# Nanobody substitutions against the thioesterase YigI

The starting design is a 119-residue nanobody modelled against YigI, a medium/long-chain acyl-CoA thioesterase from Enterobacterales. All structures and binding outcomes here come from computation, not measurement.

Target: MSATLLTPEAALQLVGEIFVYHMPFNRALGLELERYEKEYAQLAFNNQPTLVGNWAQSILHGGAIASALDVAAGLVCVGSTLTRHDSITEEELRQRLSRMGTIDLRVDYLRPGRGQRFTASSTLLRAGNKVAVARVELHNEEQVYIASATATYMVG

Starting nanobody: QVQLQESGGGLVQAGGSLRLSCAASGSISNIISEGWYRQAPGKLRELVAAIFGSGFAIYADSVKGRFTISRDNAKNTVYLQMNSLKAEDTAVYYCNAYFKRKNRSKDYWGQGTQVTVSS

Computed backbone of the complex, before any changes:
Amino acid sequence: MSATLLTPEAALQLVGEIFVYHMPFNRALGLELERYEKEYAQLAFNNQPTLVGNWAQSILHGGAIASALDVAAGLVCVGSTLTRHDSITEEELRQRLSRMGTIDLRVDYLRPGRGQRFTASSTLLRAGNKVAVARVELHNEEQVYIASATATYMVG
Amino acid sequence: QVQLQESGGGLVQAGGSLRLSCAASGSISNIISEGWYRQAPGKLRELVAAIFGSGFAIYADSVKGRFTISRDNAKNTVYLQMNSLKAEDTAVYYCNAYFKRKNRSKDYWGQGTQVTVSS
Repeated sequence: MSATLLTPEAALQLVGEIFVYHMPFNRALGLELERYEKEYAQLAFNNQPTLVGNWAQSILHGGAIASALDVAAGLVCVGSTLTRHDSITEEELRQRLSRMGTIDLRVDYLRPGRGQRFTASSTLLRAGNKVAVARVELHNEEQVYIASATATYMVG
Repeated sequence: QVQLQESGGGLVQAGGSLRLSCAASGSISNIISEGWYRQAPGKLRELVAAIFGSGFAIYADSVKGRFTISRDNAKNTVYLQMNSLKAEDTAVYYCNAYFKRKNRSKDYWGQGTQVTVSS
């Protein structure tokens, strides 16, 4: 149907917009895409009442933390497949999006999720044809290191 | 400060067609996407279709192949062509514009237009 060719940069932009802004849960988290590059992704979000797990102290729910890390990991893992060649068709992009999913996410909660704004940063550790692995970290606006994760993502 | 105005809703028989229009007034840079959502009584509001600045469109599985979203940039208007309508398509349809503004995203919504598909 569409034979339109996308550059790697255009493909990253589209996938980032879809993942972050057009998946209902990610929208409910209030995620914002800050950077999206071949081997790096960065998301941010503000604290809000619906994300709080400890109501008395306004500390992020562990599930909100894990969810932000998962999205950041998925972006960098998926991005590795979009930038593998000089171009990708829109149809190939749609097919890859339909096959993607988290295989494993292991989160280490290092400090309470205290703060007003949080940044989830992911780096690509390994990219295979079917599986990719990423490292992800969460920090608050004061650069306090809140959580770390390693994720395995289906990309093929 | 964006205002969205929907038009084109109404009553139509199953198998028929309607074309919804959403005219935007005001000027917003950094638009991520524009689109249509719908909500039937007792159900959650759901995405129907969205179109990105590049022209790339996404569709809910339930409407894929029957609905087409398009944009006329000169008129700041987004269209939803709805063909082969079914009773299940009966809902209030809302126009949406989604954009990034200074470290947060923001939705703008129209007031909605009723689409009723009779059998």

Numbering is sequential along each chain, not by an antibody scheme. The binder's CDR2 lies against helices, with F52 on target L14, E17, I18 and H22, and F56 reaching target E90 and R94. In CDR1, I32 rests on target E17 and Y21, and S33 hydrogen-bonds to target H22. In CDR3, Y98 packs against target Y21 and R27, D107 forms a salt bridge with that arginine, and S105 hydrogen-bonds to target E32 on a strand.

Every substitution is in the binder, and each mutant is compared with the template, the best design so far.

## I32F and S105N

What happens with phenylalanine at 32 and asparagine at 105? Predicted binding is weaker. Binder I32 had touched target E17 and Y21, and S105 had bonded to target E32. The mutant has no reliable pose, so its contacts cannot tell us which substitution matters.

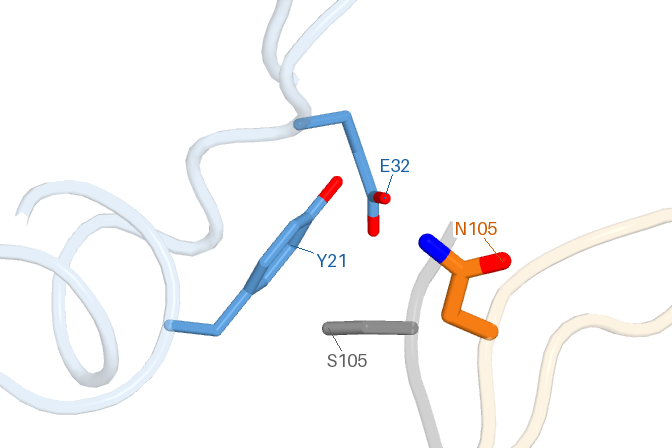
S105N near target Y21 and E32, with the mutant laid onto the earlier pose (old side chain gray, new orange, target residues blue). These views use one predicted model apiece and draw its polar contacts as dashes; only those that persist from model to model count as bonds in the text.

## F52P and S54T

How does CDR2 respond to F52P with S54T? Computed binding goes down sharply, and no dependable pose emerges. Proline removes the ring covering target L14, E17, I18 and H22 and constrains the backbone. That seems a likelier cause than the change at 54, which only grazed target L14.

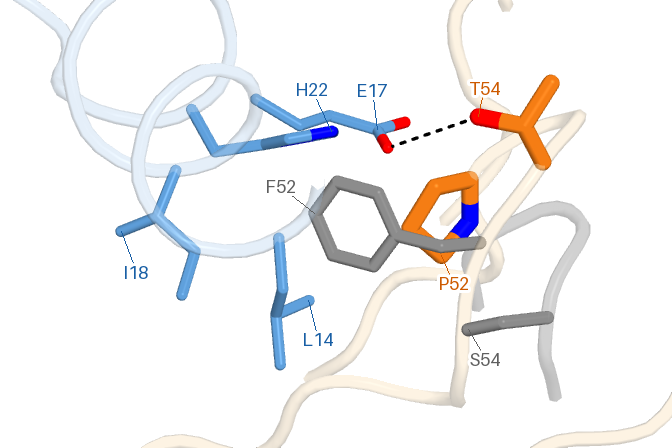
F52P and S54T beside target L14, E17, I18 and H22.

## S54A and F56L

What do the smaller side chains of S54A and F56L do? Predicted binding is much weaker, and the placement is uncertain. Binder F56 had spanned target L14, I18, E90 and R94. Leucine may be too small for that surface, though alanine could share responsibility.

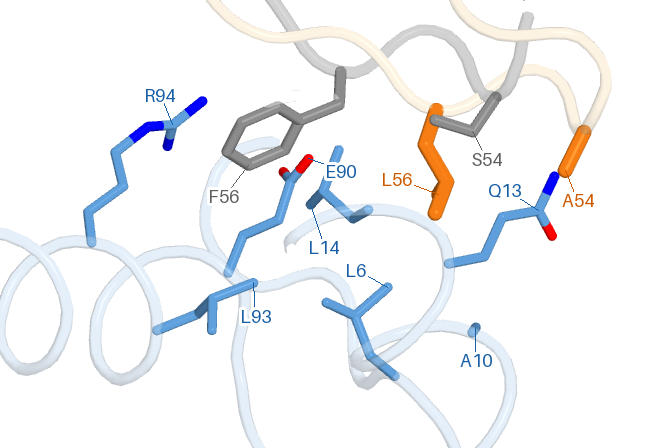
F56L and S54A with target L6, A10, Q13, L14, E90, L93 and R94.

## S33E and R104Q

What follows from S33E in CDR1 and R104Q in CDR3? Computed binding goes up greatly. Binder E33 keeps serine's hydrogen bond and packing with target H22 and adds a salt bridge to target R27, which loses its hydrogen bond to framework Y37. Residue 104 only brushes the target before and after. The new charge pair is the likelier explanation, although neither substitution is tested alone. Both enter the template.

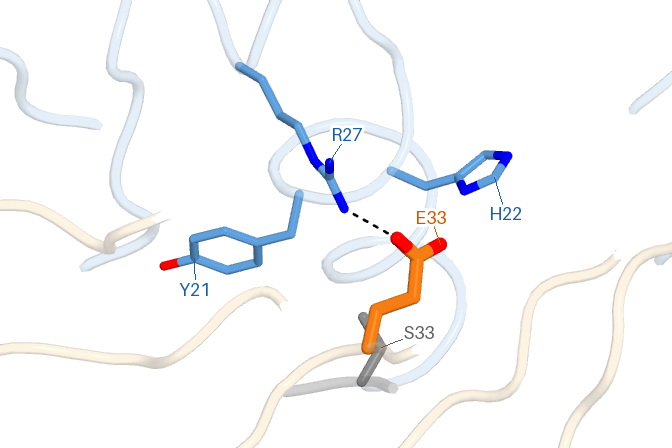
S33E among target Y21, H22 and R27.

## N103E and S105R

How do the added charges of N103E and S105R fare? Predicted binding is far weaker. Binder R105 trades serine's hydrogen bonds for a salt bridge with target E32, but residue 103 loses its backbone bond to target R117. Binder F56 also leaves target R94, and K64 brings a like charge near that arginine. These costs may outweigh the gains.

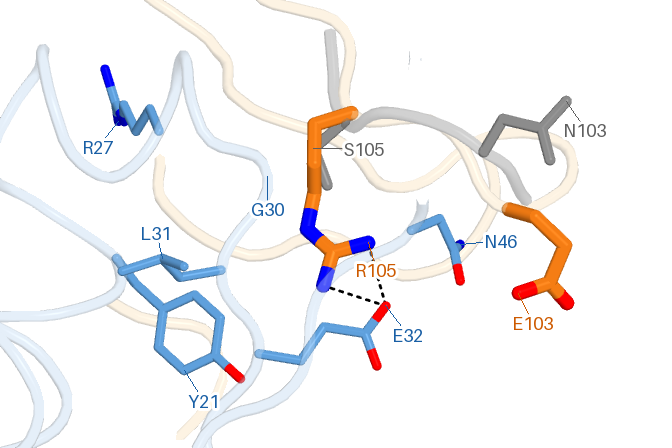
S105R and N103E near target Y21, R27, G30, L31, E32 and N46, with the old binder laid onto the new pose.

## S54R and S105H

What if two serines grow, through S54R and S105H? Computed binding drops steeply. Binder R54 gains a hydrogen bond to target Q13, while H105 packs against target Y21 and E32 in place of serine's bonds. Binder K100 loses its salt bridge to target E32 and F52 slips off target L14, which may contribute.

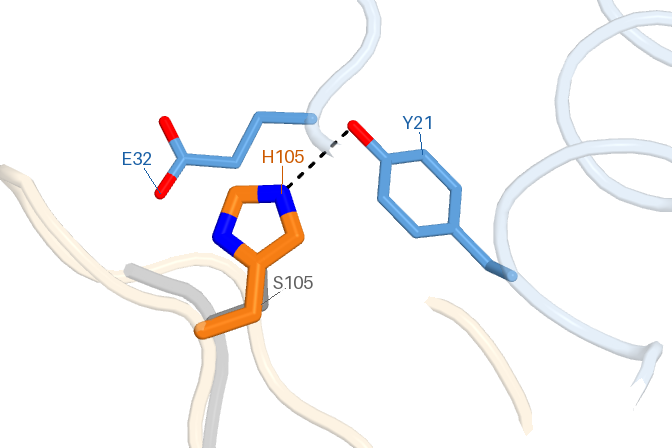
S105H beside target Y21 and E32.

## S105F

What does phenylalanine alone do at 105? Predicted binding is about the same, and the template stays. The ring lies on target G30 and E32, and the pose shifts. The binder's backbone bond from A57 to target R94 disappears, while D61 gains a salt bridge there. Serine's hydrogen bonds thus appear replaceable.

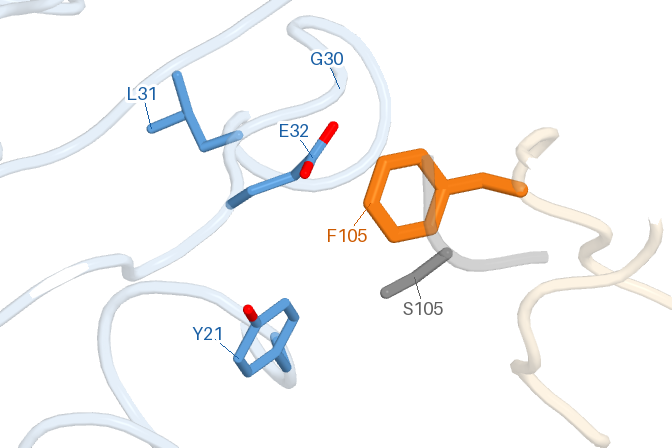
S105F with target Y21, G30, L31 and E32.

## I32V and S54H

Where does pairing I32V with S54H lead? Computed binding goes down. The shorter valine still touches target Y21, and histidine, like serine, hardly meets target E17. The clearer change is in CDR3, where binder K100 and S105 lose their polar links to target E32, a possible indirect cost.

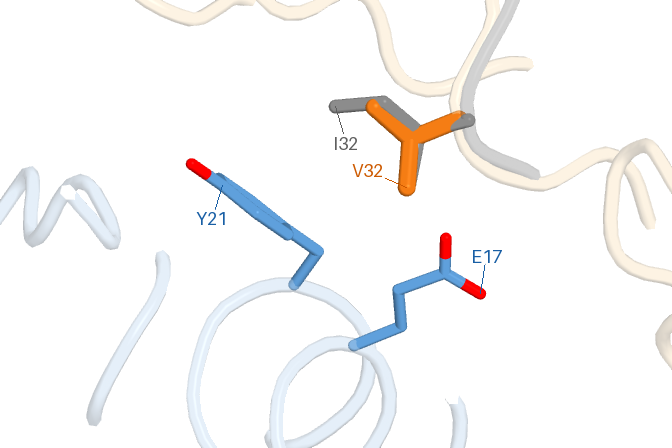
I32V next to target E17 and Y21.

## Y98W

How does a larger ring behave at CDR3 position 98? Y98W makes predicted binding much weaker. Tryptophan packs on target Y21 and R27 as tyrosine did, but binder K100 loses its salt bridge and S105 its hydrogen bonds to target E32. The added bulk may displace the neighbouring loop.

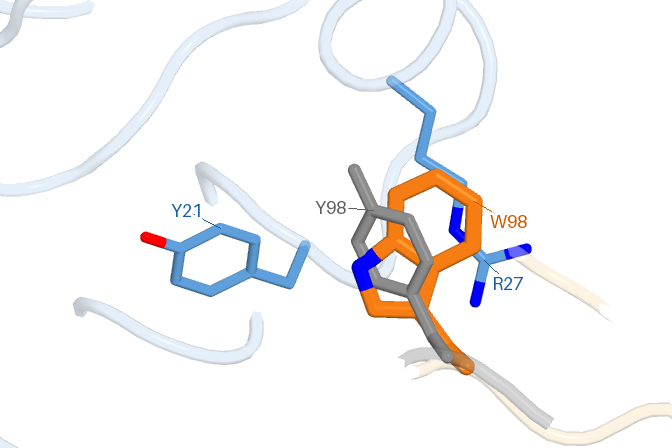
Y98W against target Y21 and R27.

## F56I and N96L

What comes of F56I with N96L in CDR3? Computed binding falls a long way, with no trustworthy pose. Isoleucine removes the ring lying on target L14, E90 and R94, and leucine cannot reproduce asparagine's hydrogen bond to target R27. Either loss could matter.

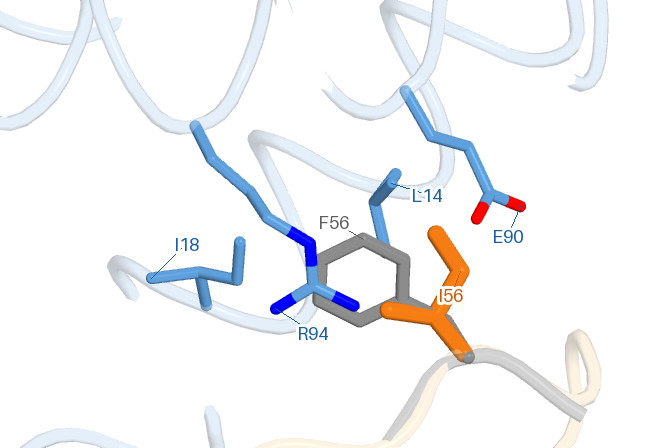
F56I near target L14, I18, E90 and R94, with the mutant laid onto the earlier pose.

## F56Y and I58L

What about the conservative pair F56Y and I58L? Predicted binding is weaker. Binder L58 still meets target H22, and Y56 keeps target L14 and E90 but leaves R94. The backbone bond from binder A57 to that arginine also goes, as does the K100 salt bridge to target E32. Tyrosine's hydroxyl may fit poorly, but its effect is not isolated.

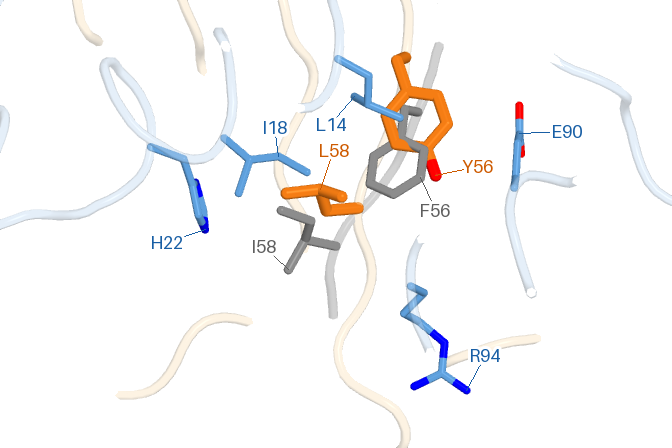
F56Y and I58L with target L14, I18, H22, E90 and R94.

## F52N and S105N

What is the effect of asparagine at both 52 and 105? Computed binding goes down heavily. Binder N105 keeps a hydrogen bond to target E32, but N52 exchanges broad packing for a hydrogen bond to target E17. The pose moves, taking binder F56 off target E90 and R94 and bringing E33 near the like-charged target E17. Losing nonpolar bulk at 52 is a plausible cause.

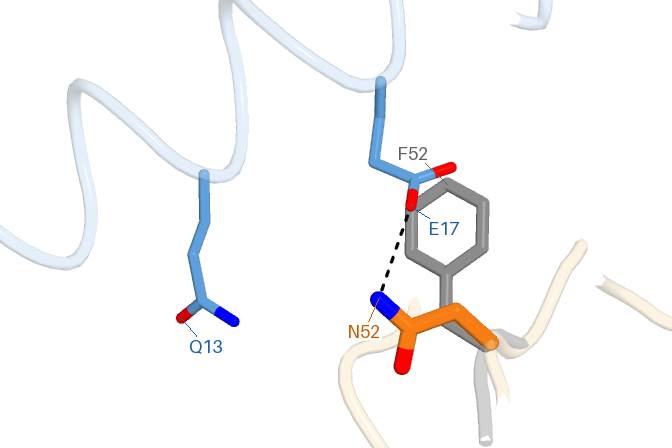
F52N near target Q13 and E17, with the old binder laid onto the new pose.

## I32Y

What does tyrosine do at CDR1 position 32? Predicted binding is stronger with I32Y. The ring packs on target Y21, as isoleucine did, and the pose shifts. Binder S54 now touches target Q13 and hydrogen-bonds to E17, while F56 leaves target E90 and R94. The benefit may come from this reseating as well as from aromatic packing. The template takes on Y32.

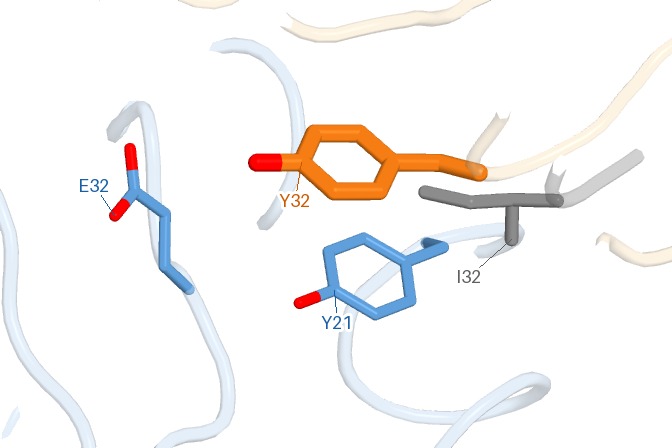
I32Y beside target Y21 and E32.

## A57T and S105P

How do A57T in CDR2 and S105P in CDR3 work together? Computed binding goes up. Binder residue 57 regains its backbone bond to target R94, and proline settles on target G30 and E32, which serine was by now only skimming. Binder Y32 bonds to target E32, Q104 bonds to target N46, and F56 returns to target E90. Both substitutions may steady their loops, though their effects cannot be separated. Both join the template.

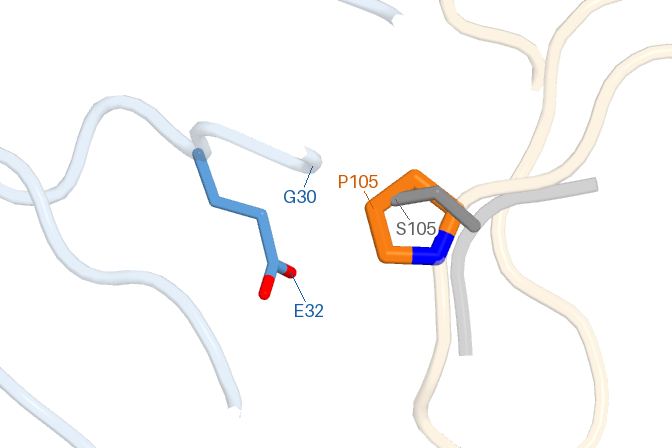
S105P against target G30 and E32.

## F52L

What happens when leucine replaces the ring at 52? Computed binding barely changes with F52L, so the template keeps phenylalanine. Leucine retains target E17 but loses I18 and H22, and binder Y32 no longer bonds to target E32. The contacts do not explain why these losses cost so little.

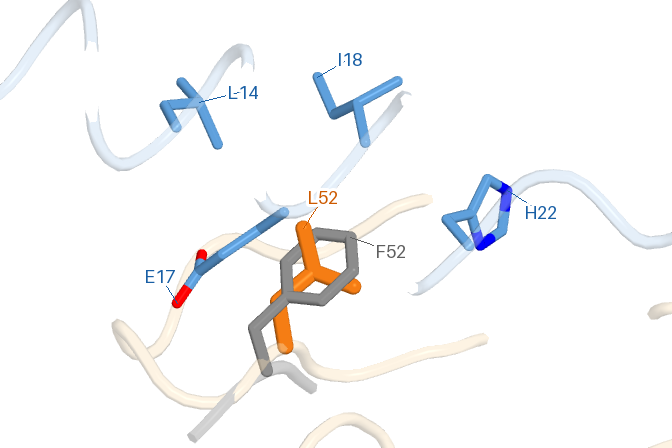
F52L with target L14, E17, I18 and H22.

## The resulting design

The best design carries I32Y, S33E, A57T, R104Q and S105P. Its predicted binding is far stronger than the starting design's, and its interface is modelled with confidence.

Final nanobody: QVQLQESGGGLVQAGGSLRLSCAASGSISNIYEEGWYRQAPGKLRELVAAIFGSGFTIYADSVKGRFTISRDNAKNTVYLQMNSLKAEDTAVYYCNAYFKRKNQPKDYWGQGTQVTVSS

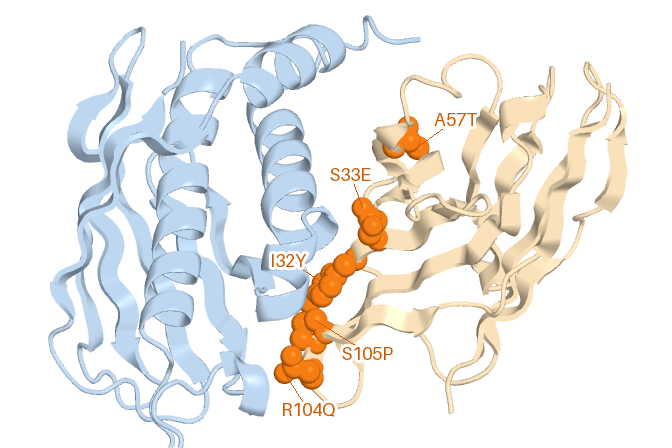
The final complex, with the target pale blue, the binder pale orange and side chains that differ from the start as orange spheres.

## What this target wants from a binder

Around target Y21, H22 and R27, the predictions favor aromatic packing and acidic partners for the arginine. Binder E33 and D107 supply salt bridges, N96 a hydrogen bond, and Y32 and Y98 the rings. Tyrosine suits position 98 much better than tryptophan.

Along the helical surface, they favor nonpolar bulk at binder position 52, where phenylalanine and leucine perform similarly, and phenylalanine at 56. Binder S54 bonds to target E17, and the backbone of T57 to target R94. Every mutant replacing S54 or F56 has weaker predicted binding, though each also carries another substitution.

Near target G30 and E32, binder position 105 can pack instead of hydrogen-bonding, as P105 does alongside the salt bridge from K100.

The predictions argue against proline or asparagine at 52, extra bulk at 98, and the charged pair N103E and S105R. A new polar contact seems to help little when established contacts elsewhere give way.